# A minibinder at the sheet edge of a YbgC/YbaW thioesterase

A phenylalanine, set between an arginine and a lysine, marked one end of the binding site on this target, an acyl-CoA thioester hydrolase of the YbgC/YbaW family from Prevotellaceae. From there an exposed β-strand ran toward a cluster of nonpolar side chains. All structures and outcomes described here were computed, and none was measured in an assay.

Target sequence: MQPIFPLPMVVRDYECDIQGIVNNAVYQNYNEHCRSSFISSLGIEFAELHDRGMDVVVAQLNMRFKVPLRPGDKFEVRLALEKQGLRYVFHQDIVRLVDEKRAEKDPSYQKEVLSLRAQTDIVAIINGRLSDCPELNEKFGL

Starting minibinder, 65 residues: RFRVEVEVTALPDGEYEQNTRFHYGDDDDDDDDYFYLPDDANAVYTEEVDVDGRIFTVEFTPRRI

The predicted pose of the binder on its target:
């Protein structure tokens, strides 16, 4: 699945614990920022949908923590979107990017490293019931 | 009623998998078509799970995608 909204970021020192790695909850924040940026780029305002009786909420989140991110790491949040029945499924990878200075010093230095793989399932709720939302389908191109 | 279910599994090679399910209905009600959303749009839920000494946390606001 090809990513449709790459978002480059850099780990900040205060996002890391005393062991020098990014706190696991922070990865969720990176993914959420990417999703919200993507959704905003499509002109979708969930507050407006809510005012019209359509609520969009998270139903399930899966995250697989692979290689930890560390202070100063540059990374990219990648996003792809598909529909599975009534679920809108965000697939997101967090990929640590190459540090050119480190790569010059260590020929065994890995290029890109998959740090986290995540899936976020969201659903539309209309009048208290799980519902298809044609407007959202159209805006997402699904 | 609203609740969050968090499962964390240790995997080979030091990896971990976290699966989080959000329940917007009554557990005693088998009607899975009906959802009760939290009234407070800014409510934050936080849970911590200890897996072999590593703490995994979940924070979310139900209406923030």
């Amino acid at each position: 699945m090809q990513p449709i909204f790459p978002l480059p970021m850099v780990v900040r020192d205060y996002e890391c614990d005393i062991q020098g790695i990014v706190n696991n909850a922070v990865y969720q924040n990176y993914n959420e920022h990417c999703r919200s940026s993507f959704i905003s780029s499509l002109g979708i305002e969930f507050a407006e949908l809510h005012d019209r009786g359509m609520d969009v909420v998270v139903a399930q989140l899966n995250m697989r923590f692979k290689v930890p991110l560390r202070p100063g790491d540059k990374f990219e949040v990648r996003l792809a979107l598909e529909k599975q029945g009534l679920r809108y499924v965000f697939h997101q990878d967090i990929v640590r990017l190459v540090d050119e200075k480190r790569a010059e010093k260590d020929p065994s230095y890995q290029k890109e490293v998959l740090s986290l793989r995540a899936q976020t399932d969201i659903v539309a709720i209309i009048n208290g019931r799980l519902s298809d939302c044609p407007e959202l389908n159209e805006k997402f191109g699904l | 009623r609203f609740r969050v279910e968090v499962e964390v599994t240790a995997l080979p090679d030091g990896e971990y998998e976290q699966n989080t399910r959000f329940h917007y209905g009554d557990d005693d009600d088998d009607d899975d078509d009906y959802f009760y959303l939290p009234d407070d749009a800014n409510a934050v839920y936080t849970e911590e799970v200890d897996v072999d000494g590593r703490i995994f946390t979940v924070e979310f606001t139900p209406r923030r995608i």

The binder's second strand paired with the target's exposed strand, while a loop and the C-terminal tail lay alongside. Each variant was compared with the parent sequence, the best design up to that point, and only an improvement was carried forward. All replacements were in the binder.

## 1. Positions 15, 16 and 63

After p.Glu15Trp/p.Tyr16Asp/p.Arg63Asn, the binder showed a large predicted loss in affinity. In the parent sequence, Glu15 formed salt bridges with target Arg64 and Lys66, Tyr16 lay against target Phe65, and Arg63 engaged target His50 and Asp55. The variant could not be placed reliably, so its contacts were unknown. Removing complementary charges and putting a carboxylate beside an aromatic ring were plausible causes.

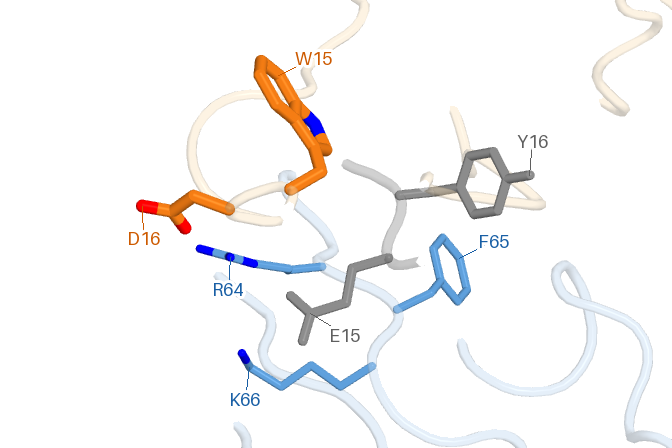
The p.Glu15Trp/p.Tyr16Asp replacements overlaid on the earlier pose near target Arg64, Phe65 and Lys66, with old side chains gray, new ones orange and target residues blue. Here and below, any dashes link polar atoms that lie close in one sampled model; the discussion ignores those that don't recur across predictions.

## 2. Positions 20, 34 and 55

Incorporating p.Thr20Val/p.Tyr34Arg/p.Ile55Thr left predicted affinity about the same. Valine, similar to threonine in shape, kept the backbone hydrogen bond to target Leu61, a residue that binder Phe22 now also touched. In the loop, Arg34 only grazed target Gly128, where tyrosine had rested. Position 55 remained at the fringe of target Asn24.

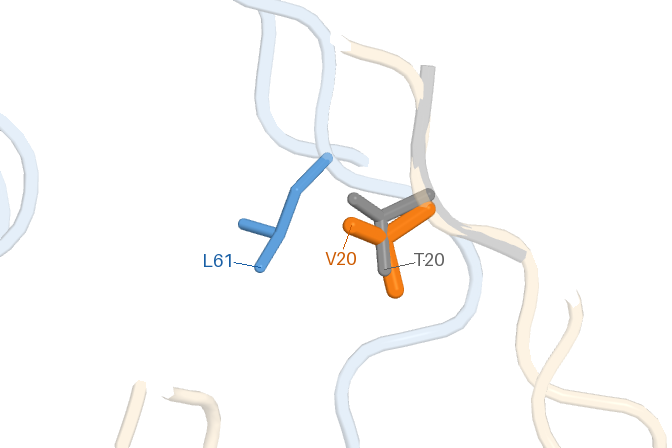
The p.Thr20Val replacement beside target Leu61.

## 3. Positions 22, 35 and 59

The p.Phe22Tyr/p.Phe35Asn/p.Glu59Asp variant was predicted to engage the target about as strongly as the parent sequence did. Tyr22 preserved the contacts with target Val58 and Ala59, and position 59 stayed peripheral. Asn35 gave up the packing on target Ile125 and Leu130 and the backbone bond to Gly128. Binder Tyr34 took over these same contacts, which may have compensated.

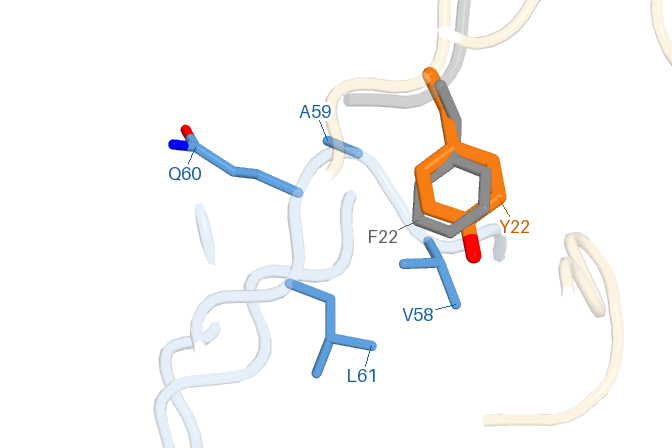
The p.Phe22Tyr replacement against target Val58 to Leu61.

## 4. Positions 22, 63 and 65

Carrying p.Phe22Ile/p.Arg63Leu/p.Ile65His, the binder formed a modelled interaction that roughly matched that of the parent sequence. Ile22 retained the ring's contacts. Leu63 exchanged polar bonds to target His50 and Asp55 for packing on Val57. The terminal His65 still touched target Phe46 and Val56 but left Ile39, Val57 and Ile122. Its new hydrogen bonds to target Arg35 and the Val56 backbone perhaps offset the lost nonpolar contact.

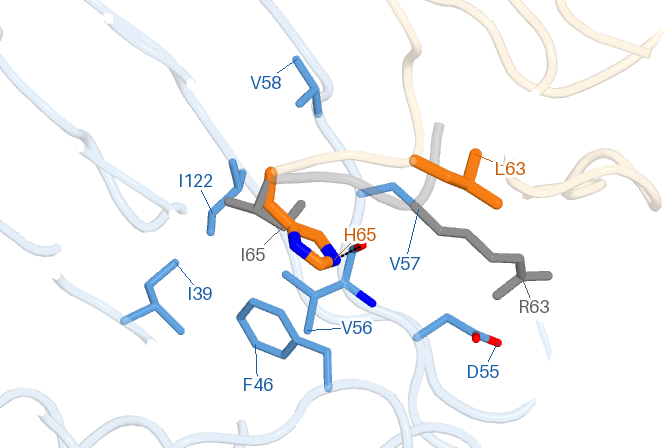
The p.Arg63Leu/p.Ile65His replacements among target Ile39, Phe46, Asp55 to Val58 and Ile122.

## 5. Positions 17, 18 and 63

Relative to the parent sequence, p.Glu17Thr/p.Gln18Met/p.Arg63Tyr made the predicted interaction neither appreciably stronger nor weaker. Thr17 lost the hydrogen bond to target Asn62 and leaned on Arg64 instead. Met18 kept the backbone pairing with target Met63 and reached Phe65. Tyr63 lay on target Asp55 and Val57, again suggesting that the arginine's salt bridge was dispensable.

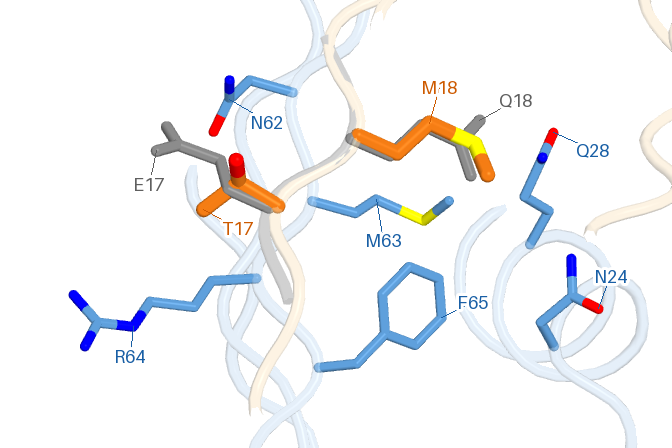
The p.Glu17Thr/p.Gln18Met replacements near target Asn24, Gln28 and Asn62 to Phe65.

## 6. Positions 34, 35 and 62

After p.Tyr34Leu/p.Phe35Ile/p.Pro62Ile, predicted affinity fell. Leu34 shifted from target Gly128 to Arg129, while Ile35 reproduced the phenylalanine's contacts. Proline had brushed target Val56 to Val58, but Ile62 found no stable partner. Further along the tail, binder Arg63 switched from target His50 and Asp55 to Glu32, and binder Ile65 lost target Ile39. The rigid proline may have helped position the tail, although its replacement was not tested alone.

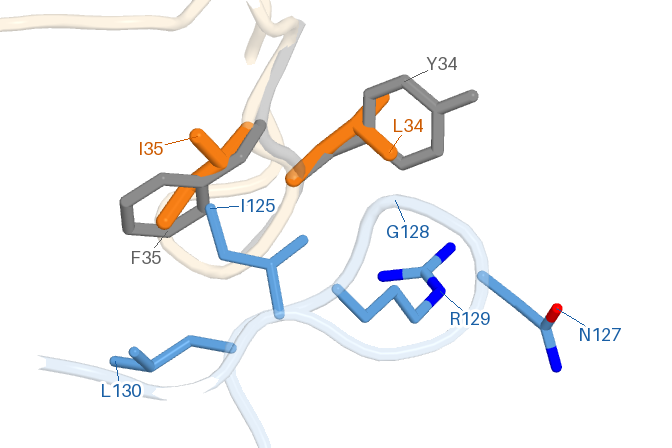
The p.Tyr34Leu/p.Phe35Ile replacements beside target Ile125 and Asn127 to Leu130.

## 7. Positions 33, 35 and 63

Incorporating p.Asp33Ser/p.Phe35Tyr/p.Arg63Ser did not appreciably alter predicted affinity. Ser33, like the aspartate, only skirted the target loop. Tyr35 retained the packing on target Ile125 and Leu130 and the backbone bond to Gly128, so its hydroxyl was evidently accommodated. Ser63 surrendered the arginine's contacts with target His50 and Asp55, while binder Tyr24 gained contact with target Ile125.

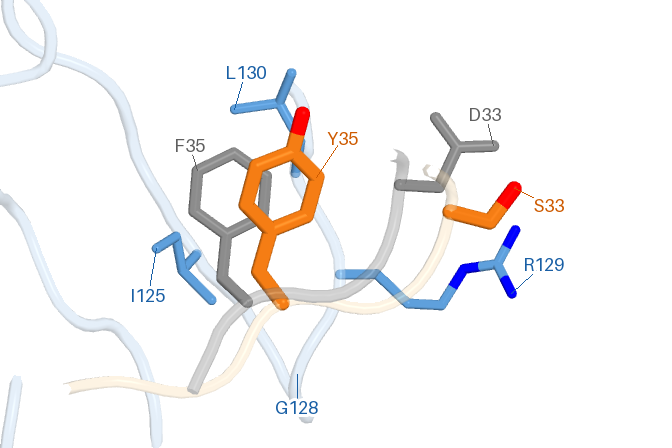
The p.Asp33Ser/p.Phe35Tyr replacements near target Ile125 and Gly128 to Leu130.

## 8. Positions 17, 21 and 57

In the model, the p.Glu17Ala/p.Arg21Gln/p.Thr57Ser variant bound about as strongly as the parent sequence. Ala17 lost the bond to target Asn62, Ser57 lost that to target Asn24, and binder Asn19 released target Gln60. Gln21 stayed against target Gln60 and added a bond to the Ala59 backbone. The lost bonds probably contributed little, as is common where water competes for polar groups.

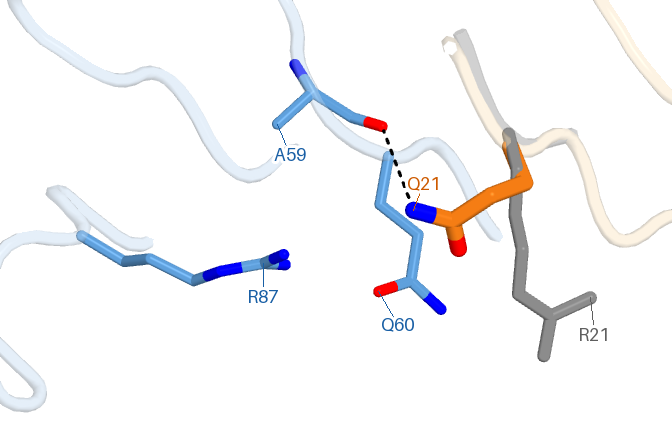
The p.Arg21Gln replacement with target Ala59, Gln60 and Arg87.

## 9. Positions 22, 33 and 37

Carrying p.Phe22Val/p.Asp33Gln/p.Leu37Lys, the binder had a predicted affinity close to that of the parent sequence. The smaller Val22 held target Ala59 but no longer reached Val58, and Gln33 stayed marginal. Lys37 abandoned the leucine's patch on target Asp55, Val57 and Ile125. Neighbors appeared to fill in: binder Tyr24 and Tyr36 met target Ile125, and binder Phe60 met target Val58.

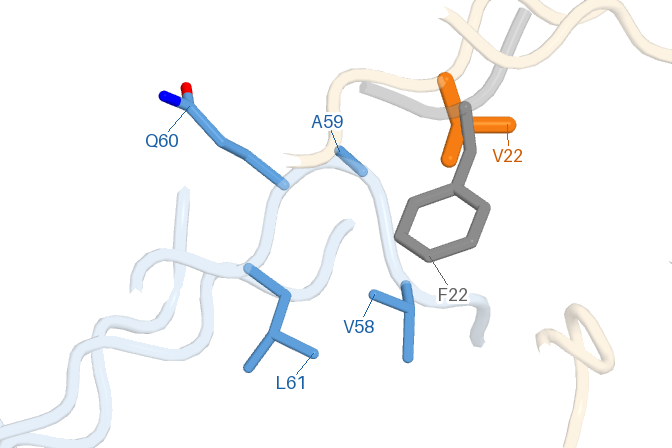
The p.Phe22Val replacement facing target Val58 to Leu61.

## 10. Positions 8, 20 and 50

Relative to the parent sequence, p.Val8Ile/p.Thr20Ile/p.Asp50Glu left the computed interaction essentially as strong. Positions 8 and 50 had no lasting target contact before or after. Ile20 kept the backbone bond to target Leu61 and added side-chain packing there, as did binder Phe22. This extra nonpolar contact brought no clear benefit.

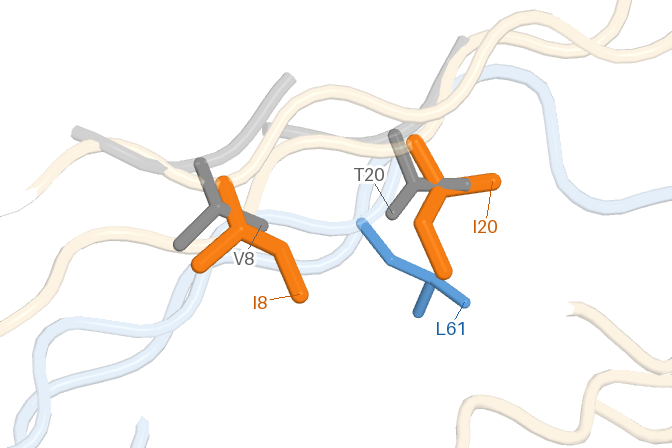
The p.Val8Ile/p.Thr20Ile replacements, with target Leu61.

## 11. Positions 11, 15 and 17

After p.Leu11Val/p.Glu15Gln/p.Glu17Asp, predicted affinity dropped sharply, and no dependable binding pose emerged. These chemically modest changes shortened the leucine that had rested on target Arg64, neutralized the glutamate that had bridged Arg64 and Lys66, and shortened the partner of Asn62. Because position 17 had tolerated threonine and alanine, and variant 1 had also lacked Glu15, the lost charge was the leading suspect, though unproven.

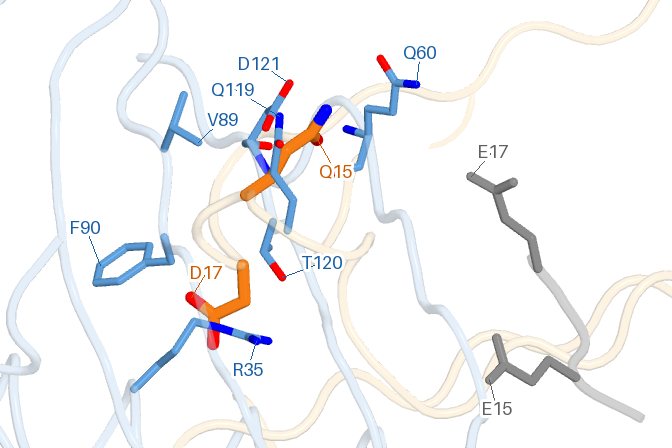
The p.Glu15Gln/p.Glu17Asp replacements overlaid on the earlier pose, with target Arg35, Gln60, Val89, Phe90 and Gln119 to Asp121.

## 12. Positions 20, 35 and 61

Incorporating p.Thr20Val/p.Phe35Leu/p.Thr61Asn boosted predicted affinity, and this variant became the parent sequence. Val20 kept the backbone bond to target Leu61. Leu35 held none of the phenylalanine's contacts steadily, and Asn61 came just within reach of target Val58. Binder Tyr24 gained target Ile125 and binder Arg64 bonded to target Asn29, but binder Asp31 lost its salt bridge to target Arg129. These mixed changes did not explain the gain, and Val20 had brought none in the context of variant 2.

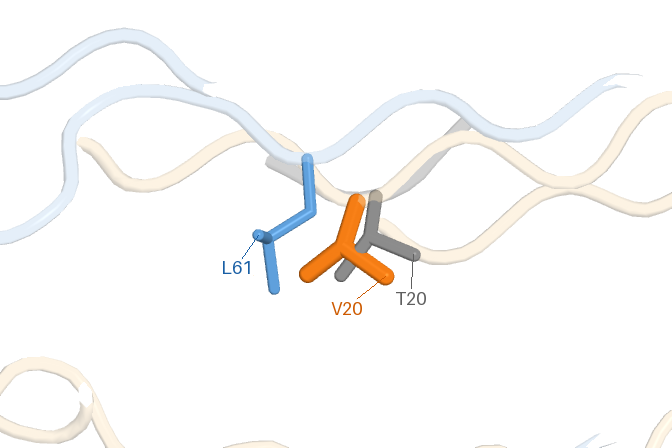
The p.Thr20Val replacement next to target Leu61.

## 13. Positions 21, 56 and 59

The p.Arg21Leu/p.Phe56Tyr/p.Glu59Asp variant was expected to bind about as strongly as the new parent sequence. Leu21 still lay against target Gln60 but could not hydrogen-bond to it. Asp59 kept a backbone bond to target Gln28 while losing contact with Ala25. Tyr56 withdrew from target Asn24, and binder Tyr16 possibly compensated by bonding to that asparagine and packing on target Phe65.

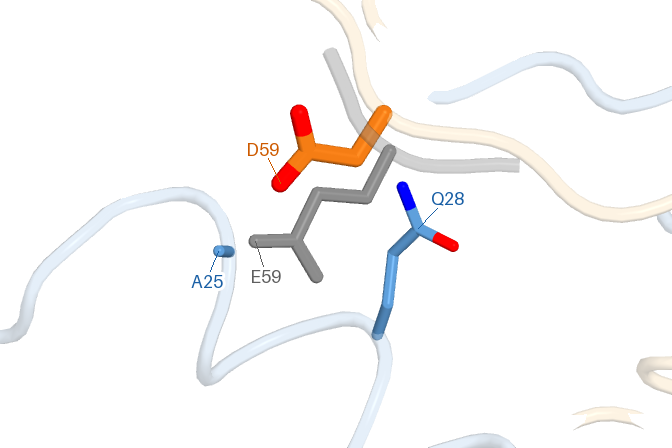
The p.Glu59Asp replacement near target Ala25 and Gln28.

## 14. Positions 16, 22 and 56

Carrying p.Tyr16Ala/p.Phe22Trp/p.Phe56His, the binder formed a weaker predicted interaction than the parent sequence. Ala16 kept the backbone bond to target Phe65, and His56 still touched target Asn24. Trp22 remained on target Ala59 but lost Val58, and nearby binder Tyr24 lost target Val57. Since valine at position 22 had also lost Val58 without penalty, tryptophan's bulk or the missing ring at position 16 seemed likelier causes.

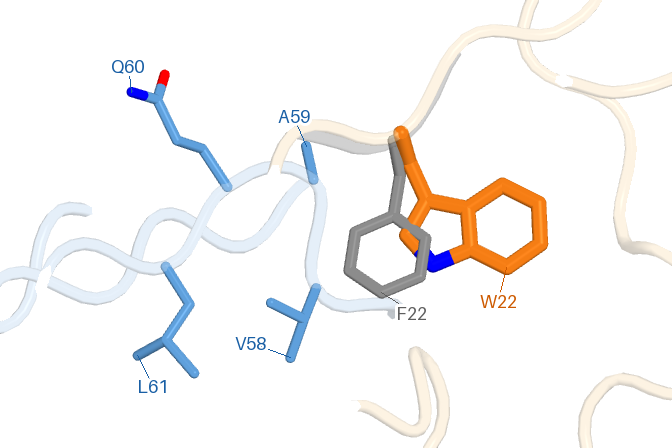
The p.Phe22Trp replacement alongside target Val58 to Leu61.

## 15. Positions 1, 18 and 60

Relative to the parent sequence, p.Arg1Gly/p.Gln18Met/p.Phe60Gln made the predicted interaction stronger, and all three replacements were carried forward. Position 1 stayed clear of the target. Met18 kept the backbone bond to target Met63 but lacked the glutamine's packing on Phe65. Where phenylalanine had made no lasting contact, binder Gln60 hydrogen-bonded to target Gln28 and lay against Leu61, which binder Val20 and Phe22 now also touched. Glutamine plausibly suited this partly polar surface, although its contribution was not isolated.

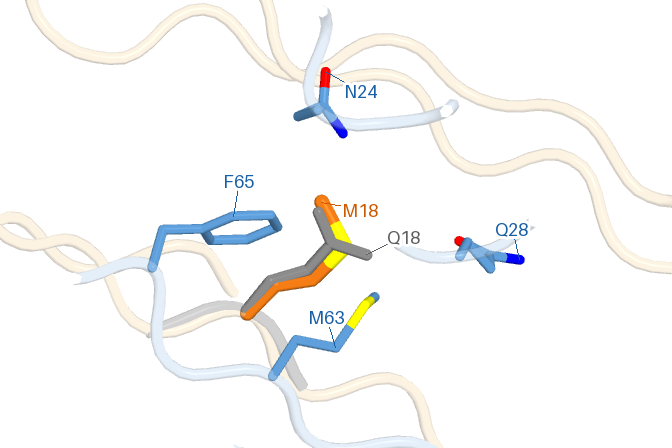
The p.Gln18Met replacement near target Asn24, Gln28, Met63 and Phe65.

## 16. Positions 41, 63 and 65

After p.Ala41Pro/p.Arg63Phe/p.Ile65Val, the binder showed approximate parity in predicted affinity with the parent sequence. Position 41 remained off the interface. Phe63 traded the salt bridge with target Asp55 for packing on Val57. Val65, one carbon smaller than isoleucine, lost target Ile39 but retained Phe46, Val56, Val57, Ile122 and the backbone bond to Arg35.

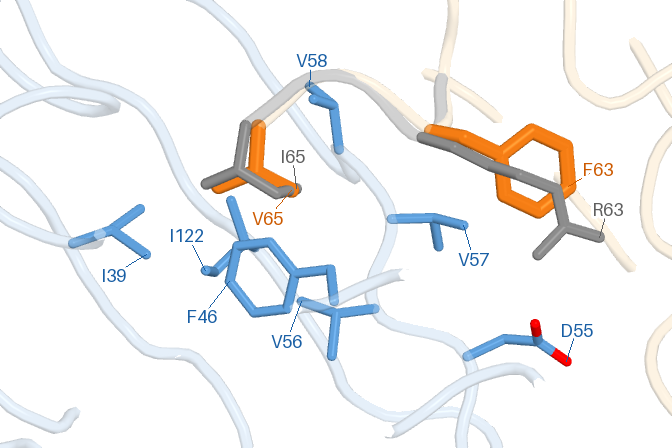
The p.Arg63Phe/p.Ile65Val replacements among target Ile39, Phe46, Asp55 to Val58 and Ile122.

## 17. Positions 34, 55 and 65

Incorporating p.Tyr34Arg/p.Ile55Thr/p.Ile65Val had little effect on predicted affinity. Arg34 replaced packing on target Gly128 with a hydrogen bond to the Asn127 backbone, and position 55 still only grazed target Asn24. Val65 again lost just target Ile39, suggesting that the pocket did not need to be filled completely.

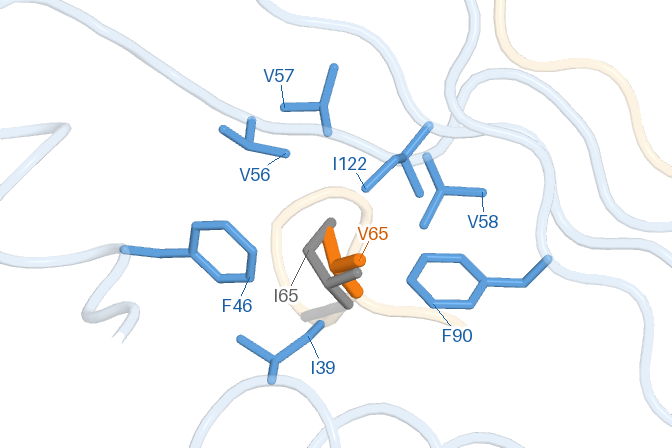
The p.Ile65Val replacement with target Ile39, Phe46, Val56 to Val58, Phe90 and Ile122.

## What the target asked of a binder

The best design was variant 15, which combined p.Arg1Gly/p.Gln18Met/p.Thr20Val/p.Phe35Leu/p.Phe60Gln/p.Thr61Asn. It was predicted to bind far more strongly than the starting design, with a confidently modelled interface.

Final sequence: GFRVEVEVTALPDGEYEMNVRFHYGDDDDDDDDYLYLPDDANAVYTEEVDVDGRIFTVEQNPRRI

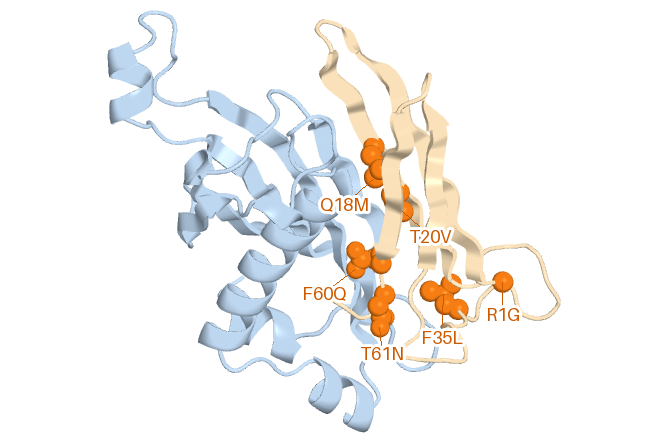
The final complex, with the target pale blue, the binder pale orange and side chains that differ from the start as orange spheres.

The predictions favored a continuous strand pairing, with binder positions 16, 18, 20 and 22 bonded through their backbones to target Phe65, Met63, Leu61 and Ala59. At one end, they favored keeping binder Glu15 against target Arg64 and Lys66, supported by Leu11 and an aromatic residue at 16. In the middle, the best design surrounded target Leu61 with Val20, Phe22 and a glutamine at 60 that also bonded to target Gln28. At the far end, binder Tyr24 and Leu35 covered target Ile125 in the final model, Pro62 bonded to the target Val58 backbone, and Ile65, or equally valine, occupied the pocket around target Phe46.

Binder positions 21, 35 and 63 accepted varied chemistry. The changes to avoid, each seen only in combination with others, were chiefly the loss of Glu15, followed by removal of Tyr16 or Pro62 and a residue as bulky as tryptophan at 22.